# Nanobody variants against a DUF192 domain-containing protein

A tryptophan on a strand of the target, a DUF192 domain-containing protein, lay among side chains from all three complementarity-determining regions (CDRs) of the starting nanobody. All structures and binding effects reported here were computed, not measured, and may be mistaken.

Target sequence: MKRGALYRAGSDQCLVPEASLTATAWERMRGLLGKPALRAGQGLIIDPCPSVHTFGMGYPLDLAFLDSRWRVLKLVRELPPLRWAGCAAARATLELPPGMLDAAGIATGDVLEWRET

Starting nanobody: QVQLQESGGGLVQPGGSLRLSCAASGFISSNDILNWVRQAPGEGREWVSSIGVRDGSTYYADSVKGRFTIARDNVKNTLYLLMDSLKSDDTAVYYCARHDIDDVVDIYEFSSWGQGTQVTVSS

Folding the sequences together gives this model.
């Protein structure tokens, strides 16, 4: 996975200081599977990924579905285990700990920018 | 309306293989996710595998990863589950189902369920 941080586009406002981005088909397939739960300030961006599932997860997630220009199309807050969620128009999915969409101030229509570190 | 019908179940020895089929009649949207779900006697439904119609992305439960393969034939409008290295724990009724990618659903909220096909792995 590539390591970086997620910013509001065109600014120095860091929204997620530890944002991993998938680089391989294997990483996209696994997502968070077999990994510790994300902590505050951590996120995972799966690209391409218009849909996610939480089968085999033990904790809820916050999700943001992003288009190819990194605009937030749809938010799903505190998605519990044993669910599917998606957005047909999305290119990628941002996965965060529950409550972190609100804590980071991420809203539908926001444009995000990932910066490799 | 989409109607789904599973077939290909049967009795098999441990370590054996089976191929399940799910024939779809009617329209399958590019926004659909197609699913295999199983239910063992006296247990709840367990998600097994899924495939996205639009991008062909495949997803597997940990219990079957590396042993099962999901595939779709767009021309025949048929979903497959190729099951290898079968174990007694794989004994269940297998169902196919679909849901729209835009919906937030649990396993019981999938739409367009089939009737199921029995797989029995002799112990």

Numbering is sequential along each chain and follows no antibody scheme. The tryptophan, target Trp84, touched binder Ile33, Trp47, Ser50, Tyr59, His99 and Phe110, while CDR3 formed backbone hydrogen bonds with its strand. Each step mutated the incumbent, the best binder so far, and was ranked against it.

## Step 1: Asp106→Ala

Asp106 in CDR3 rested against target Arg83. When alanine was introduced, predicted binding improved, and the variant became the incumbent. Ala106 kept the contact, suggesting that this arginine did not need an acidic partner.

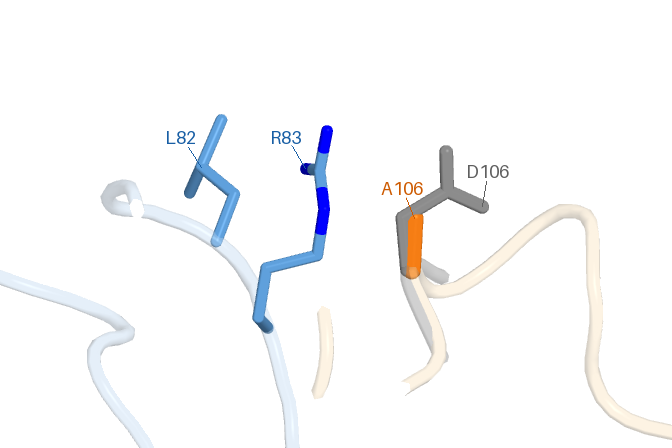
Asp106→Ala beside target Leu82 and Arg83, with the old side chain gray, the new one orange and target residues blue. Each close-up shows one of several predicted models, with close polar atoms joined by dashes; only those that persist from model to model count as bonds in the text.

## Step 2: Ser50→Val/Ala106→Asp

Ser50 in CDR2 touched target Trp84, and Ala106 touched target Arg83. Carrying both mutations, the binder was severely impaired in predicted binding. No reliable complex emerged. Aspartate reversed the previous gain, and branched valine may also have crowded the tryptophan.

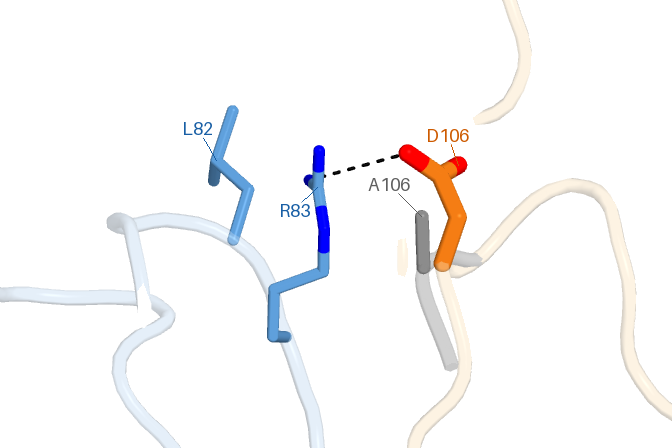
Ala106→Asp beside target Leu82 and Arg83.

## Step 3: Val105→Leu

Val105 in CDR3 shared a backbone hydrogen bond with target Trp84. With leucine, the modelled interaction was greatly undermined. The binder could not be placed with confidence. Valine favors an extended backbone, which may have supported strand pairing.

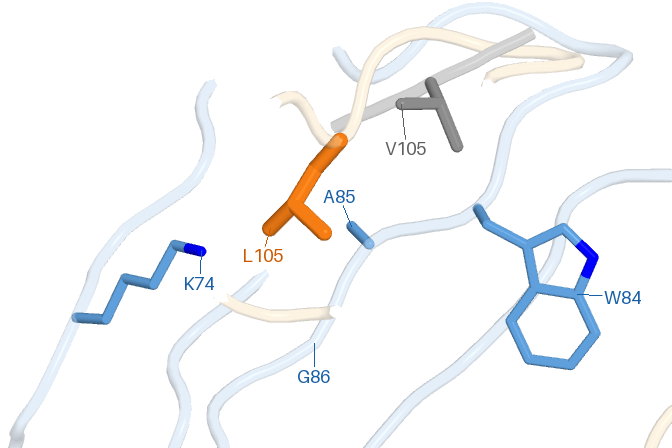
Val105→Leu laid onto the incumbent's pose, with target Lys74, Trp84, Ala85 and Gly86.

## Step 4: Ser50→Trp

Tryptophan replaced the small serine adjoining target Trp84. Judged against the incumbent, the variant's predicted hold was far looser. Its position was uncertain, plausibly because a second indole ring had no room there.

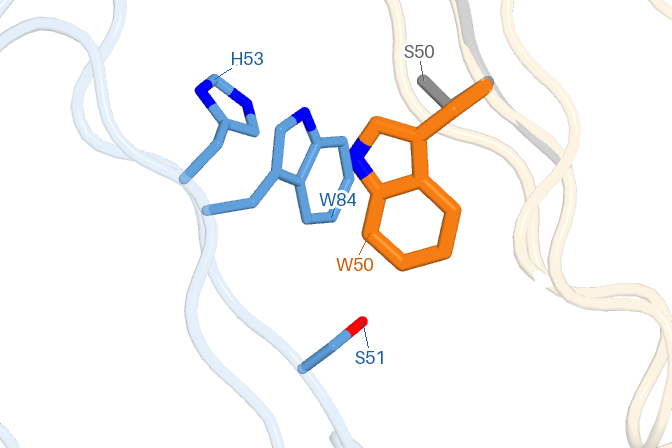
Ser50→Trp laid onto the incumbent's pose, with target Ser51, His53 and Trp84.

## Step 5: Asp102→Lys/Phe110→Asn

In CDR3, Asp102 hydrogen-bonded through its backbone to target Lys74 and also bonded to the backbone of target Ala88; Phe110 lay against target Trp84. The double mutant was predicted to underperform the incumbent badly and gave no dependable pose. Repulsion from target Lys74 or loss of an aromatic contact could have been responsible.

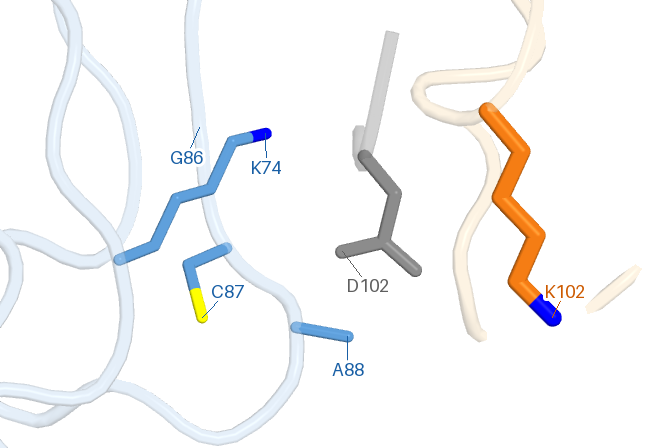
Asp102→Lys laid onto the incumbent's pose, with target Lys74, Gly86, Cys87 and Ala88.

## Step 6: Gly52→Met

Gly52 in CDR2 had no consistent target contact. With methionine, computed binding deteriorated sharply. No trustworthy complex was available to explain why.

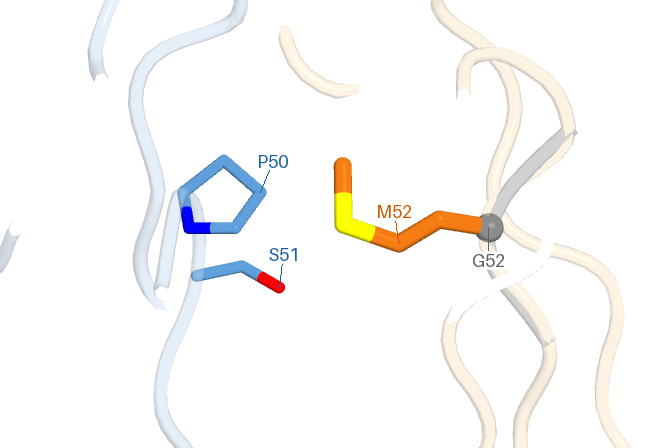
Gly52→Met laid onto the incumbent's pose, with target Pro50 and Ser51.

## Step 7: Asn31→Asp/Ile107→Val

Asn31 in CDR1 grazed target Ala88, and Ile107 in CDR3 grazed target Leu82. When both mutations were introduced, predicted binding weakened. Asp31 remained peripheral, while Val107 lay against target Phe55. These contacts did not account for the loss.

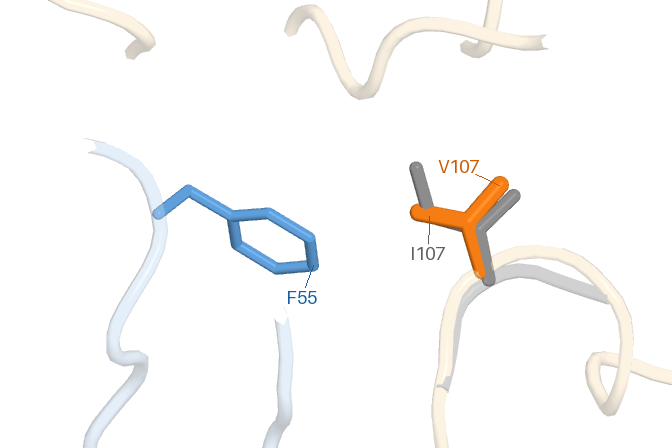
Ile107→Val beside target Phe55.

## Step 8: Ile101→Gln

Ile101 in CDR3 nestled among target Pro50, Ser51, Gly86 and Ala88, pairing its backbone with that glycine. Carrying glutamine, the binder was heavily impaired in modelled binding and had no well-defined placement. A polar amide probably suited this largely nonpolar patch poorly.

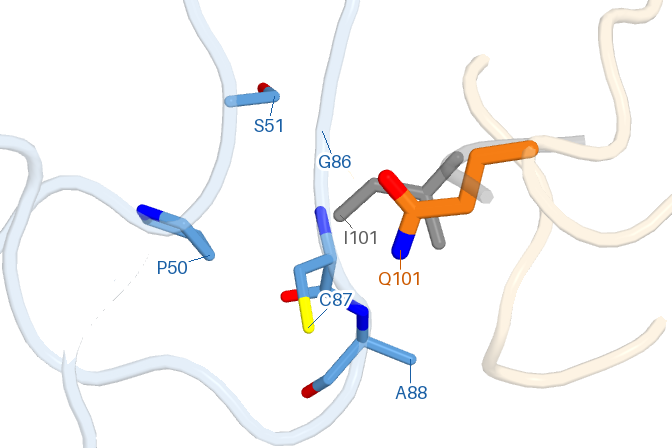
Ile101→Gln laid onto the incumbent's pose, with target Pro50, Ser51, Gly86, Cys87 and Ala88.

## Step 9: Tyr108→Ser

Tyr108 in CDR3 made no lasting contact with the target. Serine reinforced the predicted interaction and joined Ala106 in the incumbent. It made no lasting contact either, so any benefit was presumably indirect, perhaps through loop conformation.

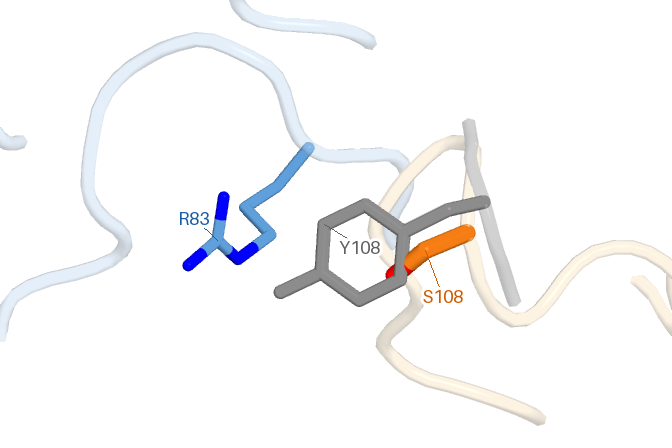
Tyr108→Ser shown with target Arg83.

## Step 10: Ser50→Arg

Arginine replaced the serine next to target Trp84. The variant's expected hold was much looser than the incumbent's, and no credible pose resulted. Valine, tryptophan and arginine differ in chemistry but are all larger than serine, which pointed to limited space.

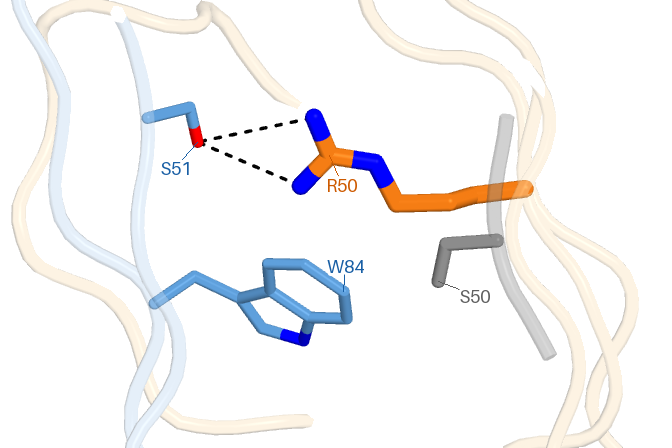
Ser50→Arg shown with target Ser51 and Trp84.

## Step 11: Asn31→Asp

Asn31, in glancing contact with target Ala88, was now mutated alone. The binder was predicted to perform like the incumbent, which was retained. Asp31 touched the same alanine just as lightly. This implicated Ile107→Val in the loss at step 7, although the background had since changed.

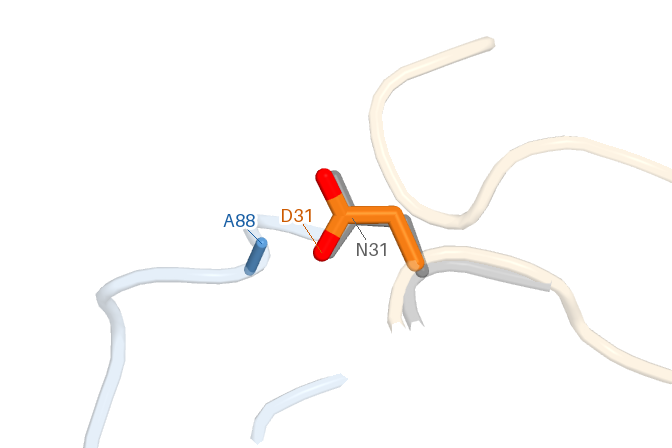
Asn31→Asp beside target Ala88.

## Step 12: Val105→Leu

Val105, still paired with the backbone of target Trp84, was changed to leucine in the Ser108 background. Computed binding deteriorated, though less severely than in step 3. Leu105 preserved the hydrogen bond, so the cost probably lay in side-chain shape or strand preference.

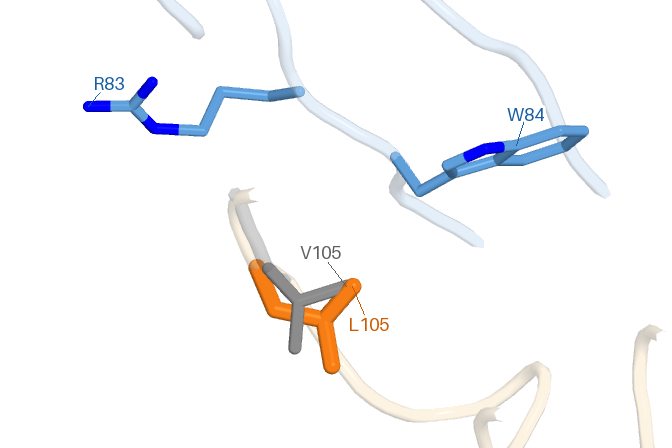
Val105→Leu beside target Arg83 and Trp84.

## Step 13: His99→Phe/Ile107→Val

In CDR3, His99 contacted target Trp84, and Ile107 now contacted target Phe55. When the pair was replaced, predicted binding weakened greatly, leaving no reliable pose. Losing histidine's compact polar ring, shortening the isoleucine, or both may have loosened the fit against these aromatics.

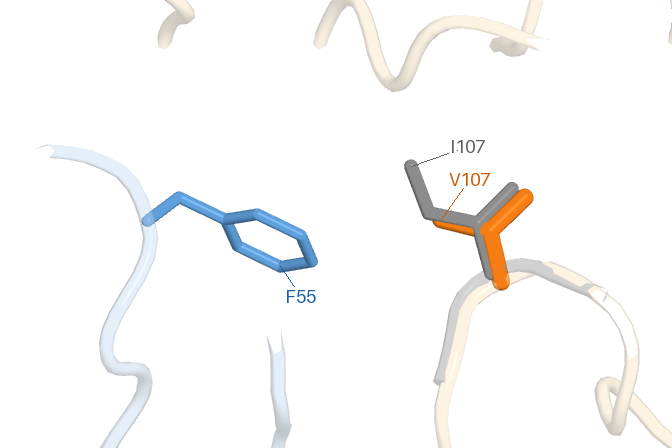
Ile107→Val shown with target Phe55.

## Step 14: Ile101→Thr/Val105→Ala

Ile101 touched target Pro50, Ser51, Gly86 and Ala88; its backbone and that of Val105 bonded to target Gly86 and Trp84, respectively. Carrying the smaller residues, the binder was strongly impaired in predicted binding. Both bonds survived, and Thr101 contacted target Gly86, Cys87 and Ala88. Backbone pairing apparently could not offset lost nonpolar bulk, although neither mutation was tested alone.

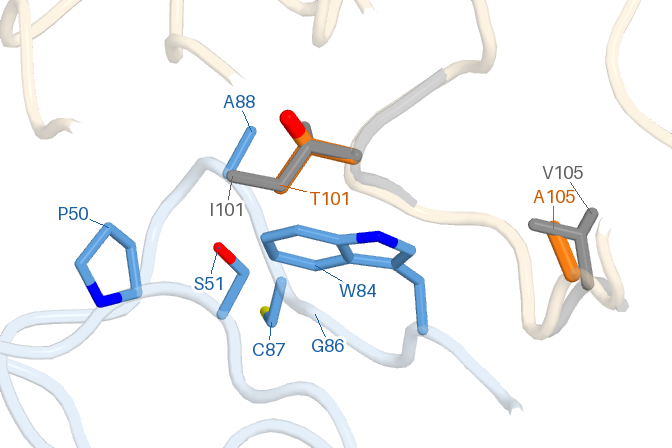
Ile101→Thr/Val105→Ala with target Pro50, Ser51, Trp84, Gly86, Cys87 and Ala88.

## Step 15: His99→Tyr

His99 bordered target Trp84. Tyrosine severely undermined the modelled interaction, and the binding geometry was unresolved. As with phenylalanine in step 13, the larger ring may have fitted poorly or lacked useful histidine nitrogens.

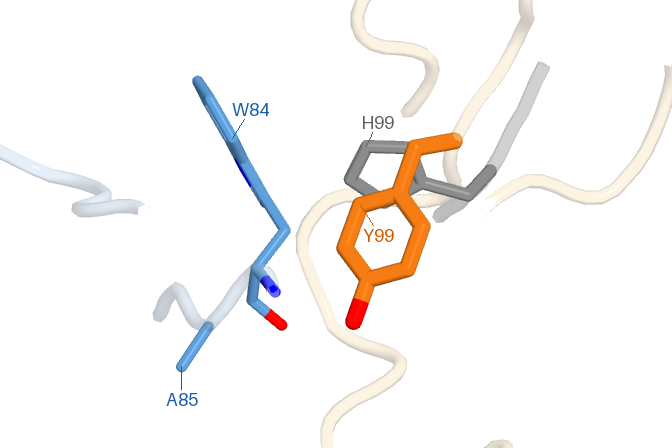
His99→Tyr shown with target Trp84 and Ala85.

## Step 16: Gly52→Met/Ala106→Gly

Gly52 lacked a stable target contact, while Ala106 leaned on target Arg83. Judged against the incumbent, the variant's predicted hold was firmer, and both mutations were carried forward. Met52 reached target Pro50, and Gly106 only brushed target Leu82 and Arg83. Target Ala88 gained a hydrogen bond from binder Arg54 to its backbone, plus packing from binder Asp102.

Because methionine alone had fared poorly in step 6, a more flexible CDR3 may have let it fit. Gly106, the intervening Ser108 or both could have supplied that freedom.

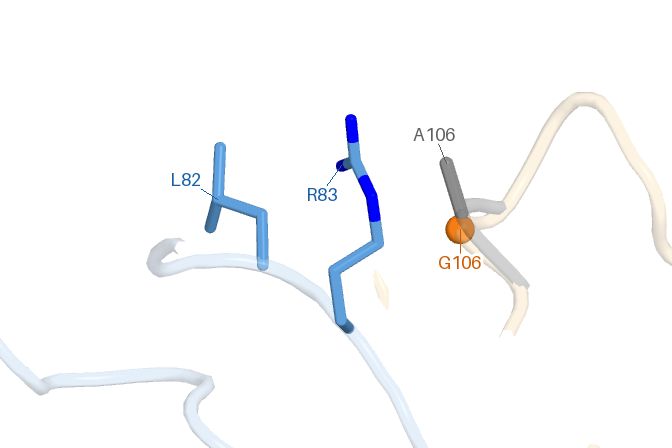
Ala106→Gly beside target Leu82 and Arg83.

## Step 17: Met52→Ser/Tyr59→Val

In CDR2, Met52 lay against target Pro50, and Tyr59 against target His53 and Trp84. The double mutant was predicted to underperform the incumbent by a wide margin. Val59 kept both neighbors, but Ser52 had no consistent partner. Binder Ile33 also lost its packing with target Trp84, as did binder Asp102 with target Ala88, suggesting that the two truncations together shifted the wider interface.

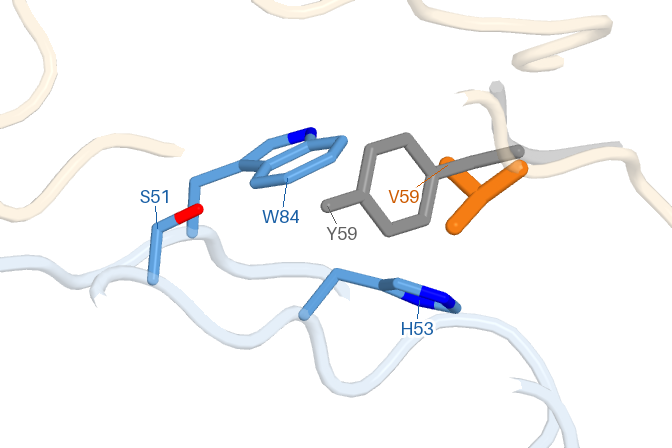
Tyr59→Val beside target Ser51, His53 and Trp84.

## Step 18: Val105→Trp

Tryptophan replaced the valine whose backbone bonded to target Trp84. Computed binding deteriorated. Trp105 kept the bond and added contacts with target Phe55 and Trp84. The target tryptophan also gained a hydrogen bond with binder Ser50 but lost contact with binder Phe110, so the new ring may have displaced more useful packing.

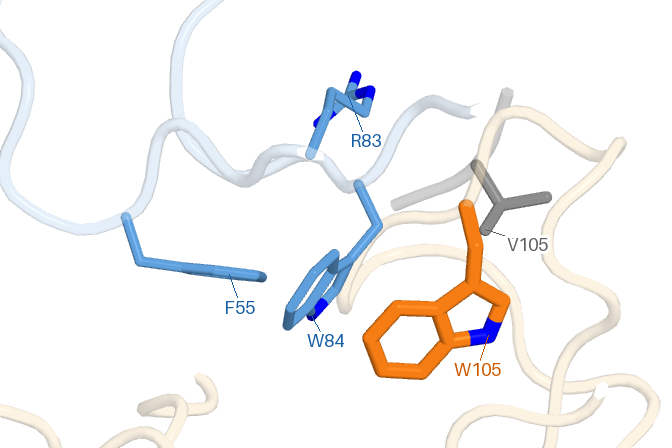
Val105→Trp beside target Phe55, Arg83 and Trp84.

## The resulting design and the target's preferences

The best design was that of step 16, which differed from the start by Gly52→Met/Asp106→Gly/Tyr108→Ser. It ranked far above the start in predicted binding, with a confidently modelled interface.

Final nanobody: QVQLQESGGGLVQPGGSLRLSCAASGFISSNDILNWVRQAPGEGREWVSSIMVRDGSTYYADSVKGRFTIARDNVKNTLYLLMDSLKSDDTAVYYCARHDIDDVVGISEFSSWGQGTQVTVSS

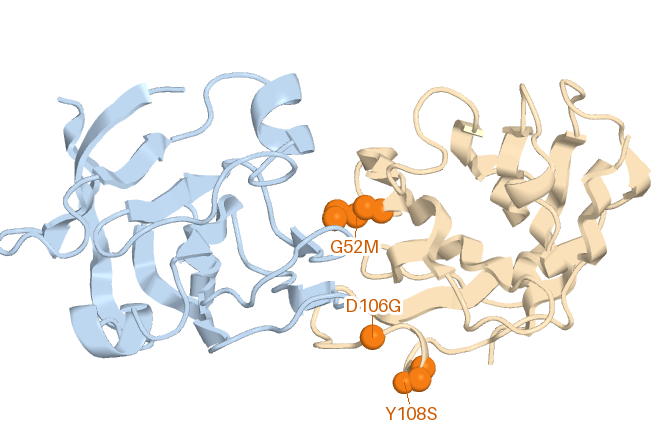
The final complex, with the target pale blue, the binder pale orange and side chains that differ from the start as orange spheres.

The predictions favored a close fit around target Trp84, supplied by binder Ile33, Ser50, Tyr59, His99 and Phe110, with a small residue at 50 and histidine rather than a larger ring at 99. They also favored CDR3 backbone pairing with target Gly86 and Trp84, carried by the nonpolar, β-branched Ile101 and Val105. On the flanks, the preferred binder set Ile107 against target Phe55 and Asp102 by target Lys74 and Ala88. Methionine against target Pro50 was favored only alongside the small binder residues Gly106 and Ser108.

The predictions disfavored added bulk at binder positions 50, 99 and 105, polar replacements at 101, the Asp102→Lys/Phe110→Asn pair, and trimming 52 and 59 together. Extra contacts did not ensure better predicted binding when existing packing around the target tryptophan was lost.